Interviewer: The target is a DRTGG domain-containing protein from Erysipelotrichaceae: MKLKQLLQLIDGTALTPYDENQEFNYVFASDLMSDVLALVQKDSDQTVLVTGLCNAQSLRTADMLDIGTVLYVRDKHVSDEDLQLAESMGLTLLATRCTMYETCGLLYGHGLKPVEKA

The starting antibody Fv, with heavy (HC) and light (LC) chains each numbered sequentially: VH: EVQLVESGGGLVQPGGSLRLSCAASGFTNKAESMNWVRQAPGKGLEWVSYISRRGKRIYYADSVKGRFTISRDNAKNSLYLQMNSLRAEDTAVYYCARFQIGLIGDFLYQALEYWGQGTLVTVSS VL: DIVMTQSPLSLPVTPGEPASISCRSSQSLLLSNGYYSLDWYLQKPGQSPQLLIYLASERASGVPDRFSGSGSGTDFTLKISRVEAEDVGVYYCMQDLVRTTFGQGTRLEIK

Structure prediction before any mutation:
């Protein structure tokens, strides 16, 4: 699924510069960054991290683990400092008004897969 | 025990090239992000470059952009620094340094827990 | 780039006395909820650097409790409650928020 299609599907917006042709095959959704560390090991560059944890912690977790795209749910406000941090890390930040369950349901129902076990 | 060993340093003329290697041993099967950090004689530490676990995210200090290339081979547990167009100001001991990821509660952090002994690069006519 | 400024650059200390090293960043190092991307390293004579403090205030494994870190925002301090001969070396602060940068170093010496 291309980023442009993903944004249309979830009625989302890009908060940073983005490549509309970036492709994704996987989603991992969690508010626990320790679970991201434990479970997102393969194909992290094709994975969207879906989270309600809107702060530098989720950005640094994504950066440390080679996850290039973070999607914030529930229309969370991202501070100017965190936007600037994401850009400096080359991360793509997305937002949606959808809840976690709605977001995951839409993405799964349209072909994005859970991360593969290592 | 875990170990990082740099090699490939030496004397080179300005404009020349050198390739540094860092061999990692004793680490478990998990690759971590790696760095090159240099120290000019009698000076402080200067970060040079970073490469992520899978090599997808790479950063350089402005002083080396376009001249140095970091790479890794995770099958060989090795880190490399290709240095081209060398200048006198590149004279330094070059360390490889490995981040260790840890947790405090649910907060991930990384710190340069593991350092090699360094390899000396001298750029001189 | 985030500029890291240490003071003093040279610190002669009598054994058994306290020592304090300051580090100032050109912008806030706040990550979240009281955590800061500020680490302290010690480079002993002839050795590679070793981690002392991470997240501004957390001691690394095996680091004696006479070392402590504190600070917030842009102002950080490393304290040694009682300096010992083995503490001689150069102390560096480091930020890892935006492309790693080091302070200039503080040389701690026994007088």
């Amino acid at each position: 699924m291309k980023l442009k299609q993903l944004l249309q599907l979830i009625d989302g917006t890009a908060l940073t510069p983005y490549d509309e042709n970036q492709e994704f095959n996987y989603v991992f959704a969690s508010d626990l960054m320790s679970d991201v560390l434990a479970l997102v090991q393969k194909d992290s560059d094709q994975t969207v991290l879906v989270t309600g944890l809107c702060n530098a912690q989720s950005l640094r977790t994504a950066d440390m683990l080679d996850i290039g795209t973070v999607l914030y749910v529930r229309d969370k406000h991202v501070s100017d400092e965190d936007l600037q941090l994401a850009e400096s890390m080359g991360l793509t930040l997305l937002a949606t008004r959808c809840t976690m369950y709605e977001t995951c349901g839409l993405l799964y129902g349209h072909g994005l897969k859970p991360v593969e076990k290592a | 025990e875990v170990q990082l060993v740099e090699s490939g340093g030496g004397l080179v003329q300005p404009g020349g090239s050198l390739r540094l290697s860092c061999a990692a041993s004793g680490f478990t099967n998990k690759a971590e992000s790696m760095n090159w950090v240099r120290q000019a004689p009698g000076k402080g530490l200067e970060w040079v470059s970073y490469i992520s676990r899978r090599g997808k995210r790479i950063y350089y200090a402005d002083s080396v952009k376009g001249r140095f290339t970091i790479s890794r081979d995770n099958a060989k547990n090795s880190l490399y620094l290709q240095m081209n167009s060398l200048r006198a100001e590149d004279t330094a001991v070059y360390y490889c340094a490995r981040f260790q990821i840890g947790l405090i509660g649910d907060f991930l952090y990384q710190a340069l827990e593991y350092w090699g002994q360094g390899t000396l690069v001298t750029v001189s006519s | 780039d985030i500029v890291m400024t240490q003071s003093p650059l040279s610190l002669p200390v009598t054994p058994g006395e306290p020592a304090s090293i300051s580090c100032r960043s050109s912008q806030s190092l706040l990550l979240s909820n009281g955590y800061y991307s500020l680490d302290w390293y010690l480079q002993k004579p002839g050795q590679s650097p070793q981690l002392l403090i991470y997240l501004a205030s957390e001691r690394a494994s095996g680091v004696p409790d006479r070392f402590s870190g504190s600070g917030s925002g842009t102002d950080f301090t490393l304290k040694i409650s009682r300096v010992e001969a083995e503490d001689v070396g150069v102390y560096y602060c480091m930020q890892d928020l935006v492309r790693t940068t080091f302070g200039q170093g503080t040389r701690l010496e026994i007088k």

Designer: All structures and binding outcomes here are model predictions, not measurements.

Interviewer: The first step is HC S52->V/D106->L. S52 hydrogen-bonds to target D66; D106 contacts target L32 and hydrogen-bonds to M33 and S34. Does the variant retain, exceed or fall short of the parent sequence's binding?

Designer: It falls far short in the prediction and is dropped. Valine merely rests against D66, and leucine against L32. Neither side chain can hydrogen-bond, which probably explains the loss.

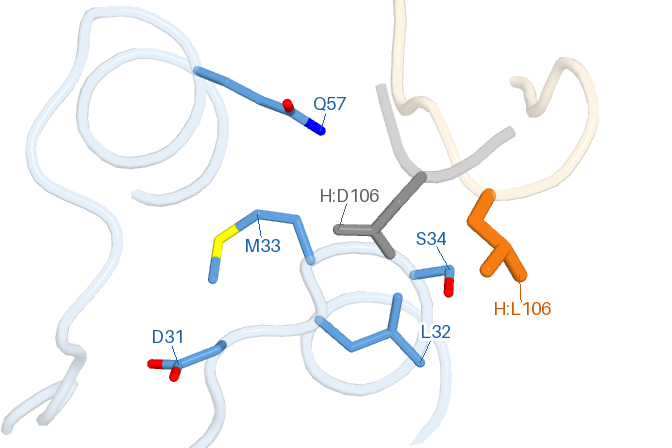
HC D106->L near target L32, M33 and S34, with the old side chain gray, the new orange and the target blue. Here and below, any dashes link polar atoms that lie close in one sampled model; the discussion ignores those that don't recur across predictions.

Interviewer: In HC K56->R/L108->V, K56 grazes target D45 and D66, while L108 lies against M33, L37 and T61. How is binding affected?

Designer: Predicted affinity rises, making this the parent sequence. Valine keeps leucine's contacts. R56 forms salt bridges with target D63 and D66 and hydrogen-bonds to the M89 and G90 backbone. Its broad guanidinium group plausibly helps, though the substitutions aren't separated.

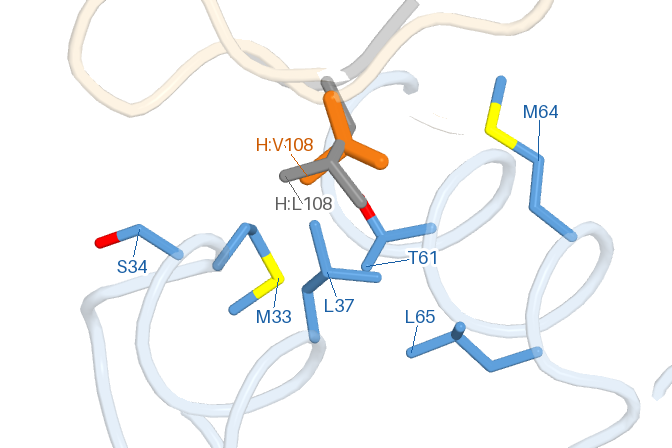
HC L108->V near target M33, L37 and T61.

Interviewer: HC R57->T/V108->W changes an arginine that pairs with target D63 and touches M89, plus that valine. Does it at least match the parent sequence?

Designer: It roughly matches in modelled binding, so the parent stays. The pose shifts, threonine hydrogen-bonds to target D66, and tryptophan additionally reaches Q57, R60 and M64. Those gains may offset the lost D63 pairing.

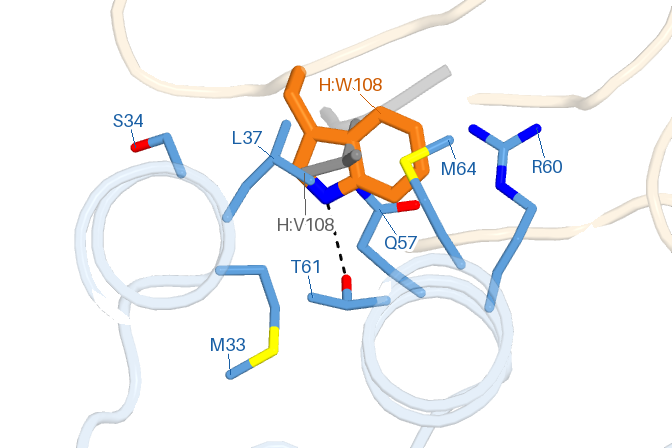
HC V108->W near target M33, L37, Q57, R60 and M64.

Interviewer: Consider HC R54->K/I101->M/D106->N. R54 bonds with target D45 and D66, I101 touches L37 and M64, and D106 holds M33, S34 and now Q57. Might binding be poorer?

Designer: Yes, poorer binding is expected, so it is dropped. The replacements preserve their contacts, but HC R56 loses target D63, M89 and G90. That may be the cost, or aspartate's charge may matter.

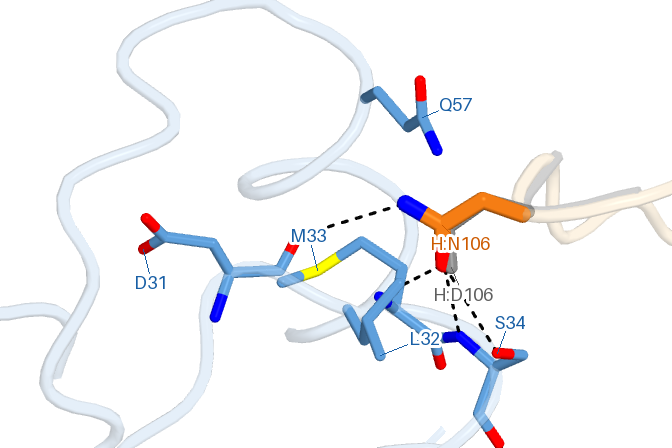
HC D106->N near target D31, M33, S34 and Q57.

Interviewer: HC D106->E with LC S32->R changes the same aspartate and a serine skimming target Q57. Is that a step backward?

Designer: Yes, predicted binding worsens, and the parent stays. Arginine hydrogen-bonds to target Q57, but glutamate loses the M33 and S34 backbone bonds, probably being too long. HC R56 also trades its salt bridges to D63 and D66 for one to D45.

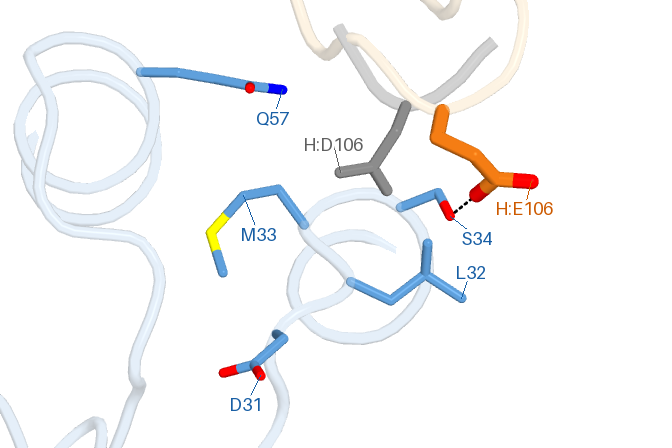
HC D106->E near target M33, S34 and Q57.

Interviewer: In HC R53->Q/Y109->F, R53 hydrogen-bonds to the target's M64 backbone and touches L65; Y109 only brushes M64. Is binding better, or not?

Designer: Better, the model says, and both substitutions carry forward. Glutamine keeps arginine's contacts and adds target D66, including a bond from its own backbone. Phenylalanine remains peripheral, so glutamine's fit is the likelier, though unproven, explanation.

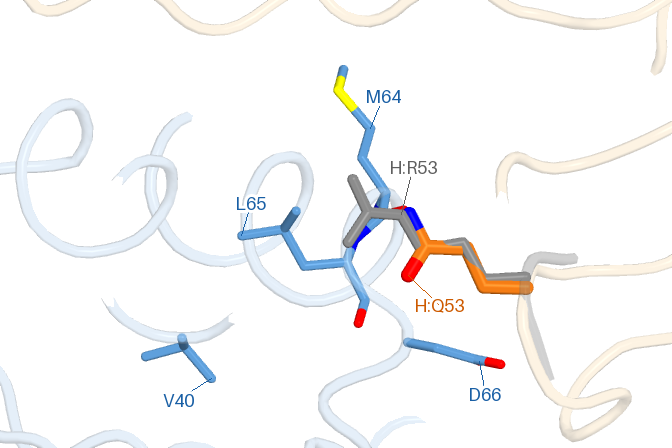
HC R53->Q near target M64, L65 and D66.

Interviewer: Take HC R54->T with LC S32->E. R54 now hydrogen-bonds to target Q41, S44 and D66, while S32 skims Q57. How does binding compare with the parent sequence?

Designer: It is predicted to be retained, and the parent stays. Threonine keeps the backbone bond to target D66, suggesting arginine's length is dispensable. Glutamate pairs with target R60, but LC L97 loses its bond there, perhaps cancelling the benefit.

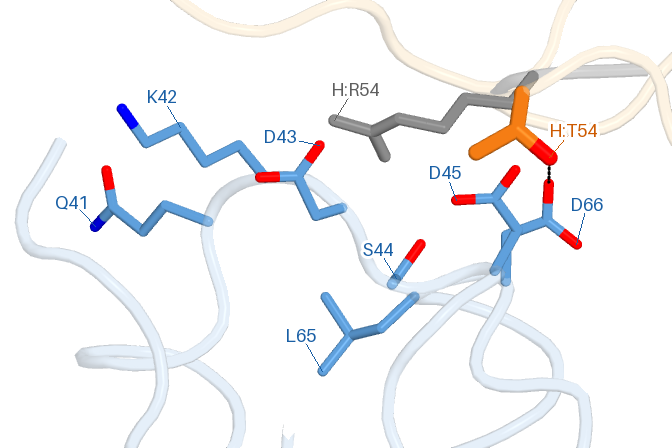
HC R54->T near target Q41, S44, D45 and D66.

Interviewer: LC S32->G/L97->I alters that serine and a leucine that touches target R60 and bonds to it through its backbone. What happens to affinity?

Designer: Computed affinity is essentially unaffected, so neither is adopted. Glycine makes no lasting contact, and isoleucine keeps only the backbone bond. Both original side chains seem to contribute little.

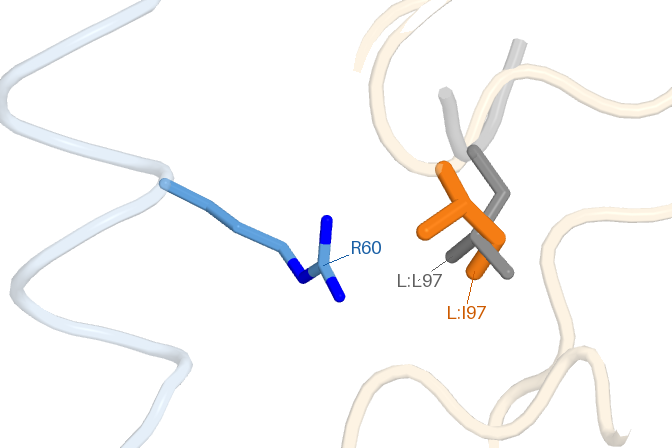
LC L97->I beside target R60.

Interviewer: HC R54->S/Q110->I replaces the arginine bonded to target Q41, S44 and D66, and a glutamine resting on M64. Does it clear the parent sequence's bar?

Designer: No, its predicted binding falls far short, and it is dropped. Serine still bonds to target D66 and isoleucine touches R60 and M64, but the pose shifts and HC Q53 loses M64 and L65. Since threonine was tolerated at 54, I suspect the branched, nonpolar isoleucine.

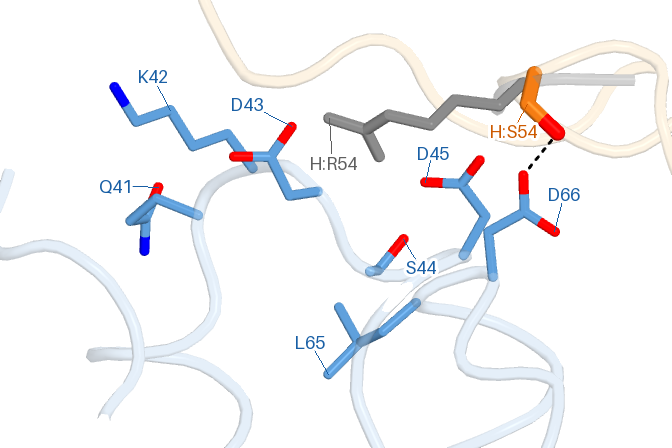
HC R54->S near target S44, D45 and D66.

Interviewer: In HC D106->E/F109->L, the aspartate holds target M33, S34 and Q57, and the phenylalanine brushes M64. Should we expect weaker binding?

Designer: Yes, much weaker in the model, so the parent stays. Glutamate again misses the target backbone, keeping only L32 and a bond to S34. Leucine remains peripheral. The repeat suggests this site needs aspartate's shorter reach.

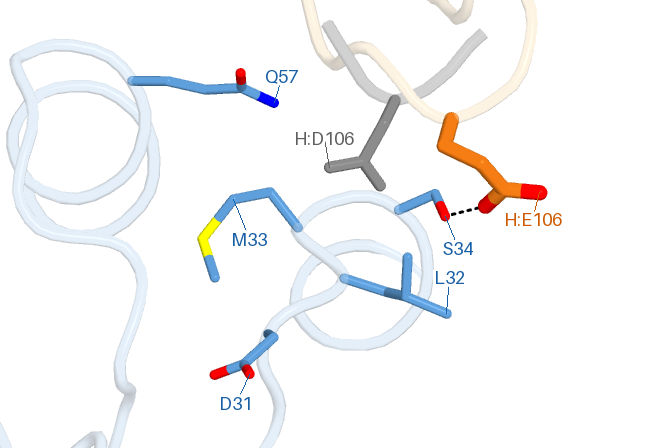
HC D106->E near target L32, M33, S34 and Q57.

Interviewer: Next is HC R56->L/V108->I/F109->Y. R56 engages target D63, D66, M89 and G90; V108 touches M33, L37 and T61; F109 brushes M64. Would this be a setback?

Designer: Yes, a large predicted one, and it is discarded. Isoleucine exchanges target M33 for M64, and tyrosine stays marginal. Leucine sits against D45 and D66 with no charge to complement them, probably the main cost.

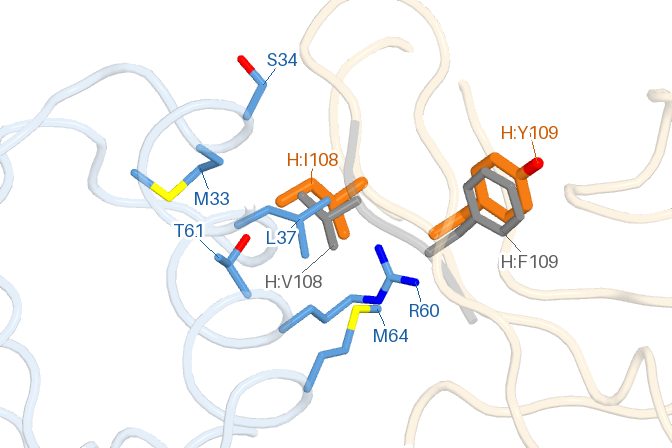
HC V108->I/F109->Y near target M33, L37, T61 and M64.

Interviewer: With HC G55->F/I101->V/V108->S, G55 is just within reach of target D66, I101 touches L37 and M64, and V108 covers M33, L37 and T61. Does binding improve?

Designer: No, it is modelled as far worse, and the parent stays. F55 makes a backbone bond to target D66 and V101 keeps its contacts, but serine only hydrogen-bonds to T61. Uncovering the hydrophobic patch probably hurts, and replacing glycine could strain its loop.

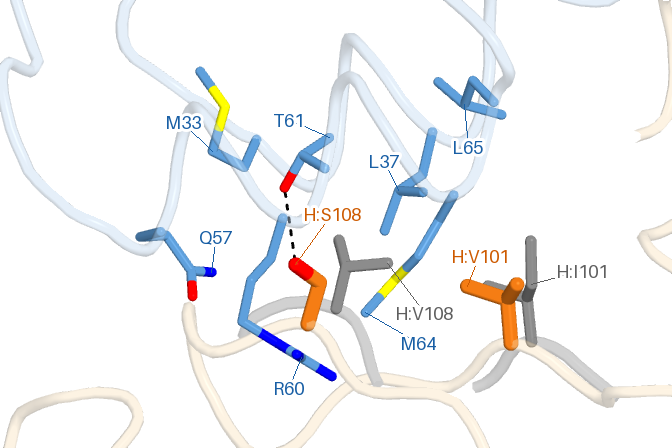
HC V108->S/I101->V near target M33, L37, T61 and M64.

Interviewer: HC S52->W/R56->T changes the serine bonded to target D66 and the arginine bridging D63 and D66. Does it keep the parent sequence's binding?

Designer: It falls short in the prediction and is dropped. Tryptophan hydrogen-bonds to target D63 and lies against D66, but threonine has no stable contact. The gain apparently cannot replace arginine's network.

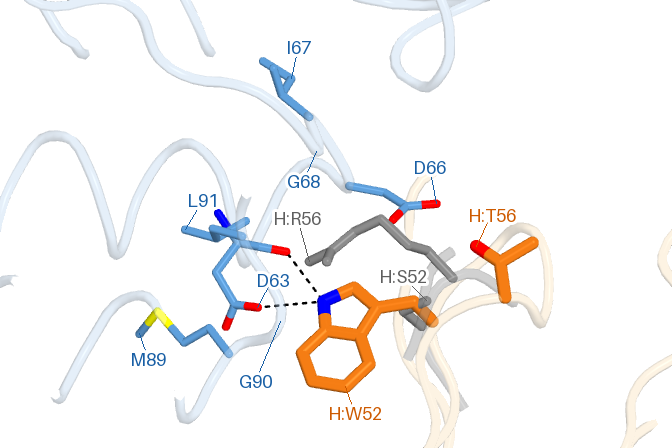
HC R56->T/S52->W near target D63, D66, M89 and G90.

Interviewer: Now HC G102->R/Q110->R with LC L97->A. G102 grazes target L37, Q110 rests on M64, and L97 touches and bonds to R60. How does affinity respond?

Designer: It is predicted to rise, giving a new parent sequence. R102 makes no persistent contact, R110 still touches target M64, and alanine keeps the backbone bond to R60. Those contacts don't explain the gain, though elsewhere HC V108 reaches target M64 and LC N33 bonds to Q57.

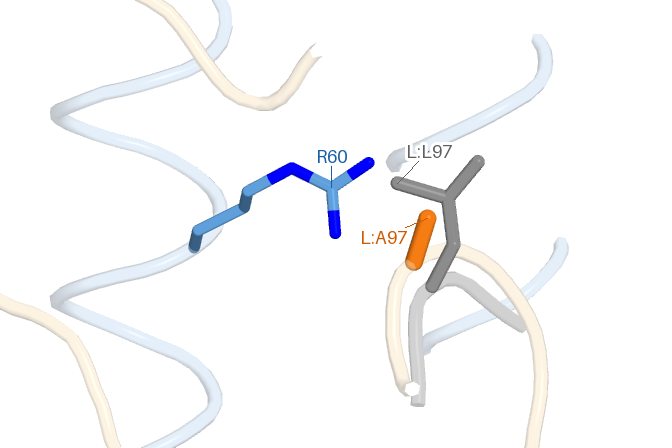
LC L97->A beside target R60.

Interviewer: In HC R54->V/L103->M, R54 bonds to target S44 and D66, and L103 lies against S34 and L37. Is the variant at least as good?

Designer: Yes, about equal in computed binding, so the parent stays. Methionine keeps leucine's contacts, and valine keeps the backbone bond to target D66, which again seems to matter more than arginine's side chain.

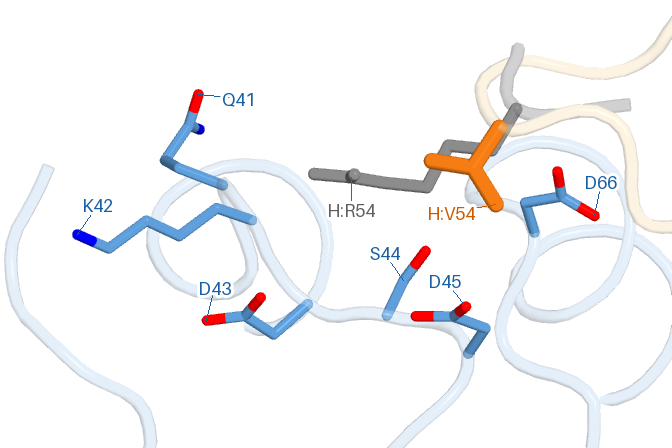
HC R54->V near target S44, D45 and D66.

Interviewer: HC S33->R/R110->Y changes a serine that scarcely reaches target M64 and the arginine resting on it. Might this bind more poorly?

Designer: Yes, far poorer binding is expected, and it is dropped. The model cannot place the binder reliably, so no contacts explain the result. Crowding near target M64 is only a guess.

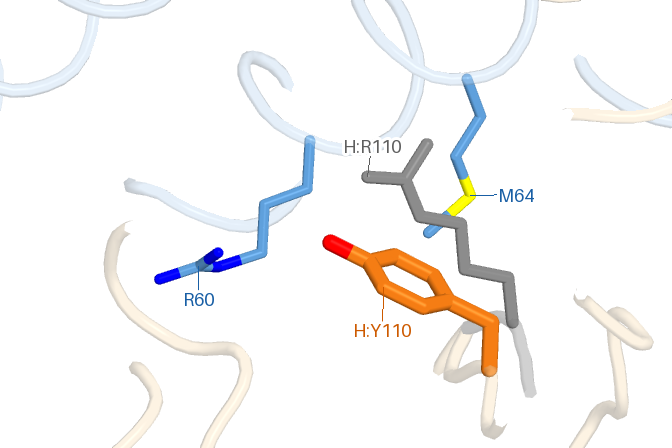
HC R110->Y near target R60 and M64.

Interviewer: Which design comes out best overall?

Designer: The one carrying HC R53->Q/K56->R/G102->R/L108->V/Y109->F/Q110->R and LC L97->A. It is predicted to bind far better than the start, with a confidently modelled interface: VH: EVQLVESGGGLVQPGGSLRLSCAASGFTNKAESMNWVRQAPGKGLEWVSYISQRGRRIYYADSVKGRFTISRDNAKNSLYLQMNSLRAEDTAVYYCARFQIRLIGDFVFRALEYWGQGTLVTVSS VL: DIVMTQSPLSLPVTPGEPASISCRSSQSLLLSNGYYSLDWYLQKPGQSPQLLIYLASERASGVPDRFSGSGSGTDFTLKISRVEAEDVGVYYCMQDAVRTTFGQGTRLEIK

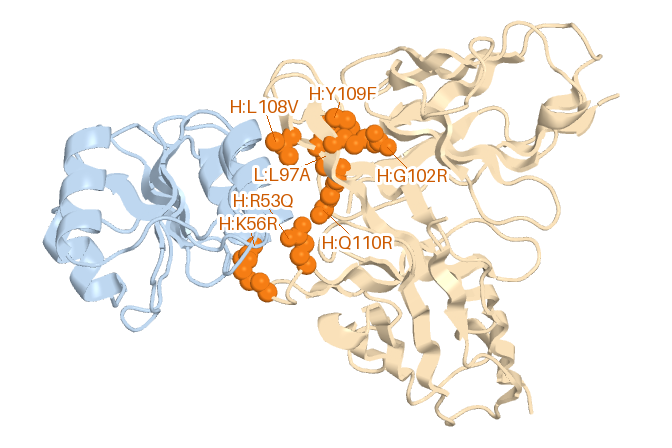
The whole final complex, with the target pale blue, the binder pale orange and side chains differing from the start as orange spheres.

Interviewer: What does this target want from a binder?

Designer: Around the target's acidic D63 and D66, the predictions favor a polar CDR-H2: arginine at HC 56, serine at 52 and glutamine at 53. HC 54 is more forgiving, apparently because it binds through its backbone.

In CDR-H3, they favor aspartate at HC 106, bonding to the backbone of target M33 and S34, and hydrophobic side chains at 101, 103 and 108 over the patch formed by M33, L37, T61 and M64. Valine suffices at 108. Arginine suits HC 110, and alanine suffices at LC 97 for the backbone bond to target R60.

They argue against removing HC R56, replacing D106, putting serine at 108, or placing isoleucine or tyrosine at 110. Every step combines substitutions, so each of these preferences is an inference.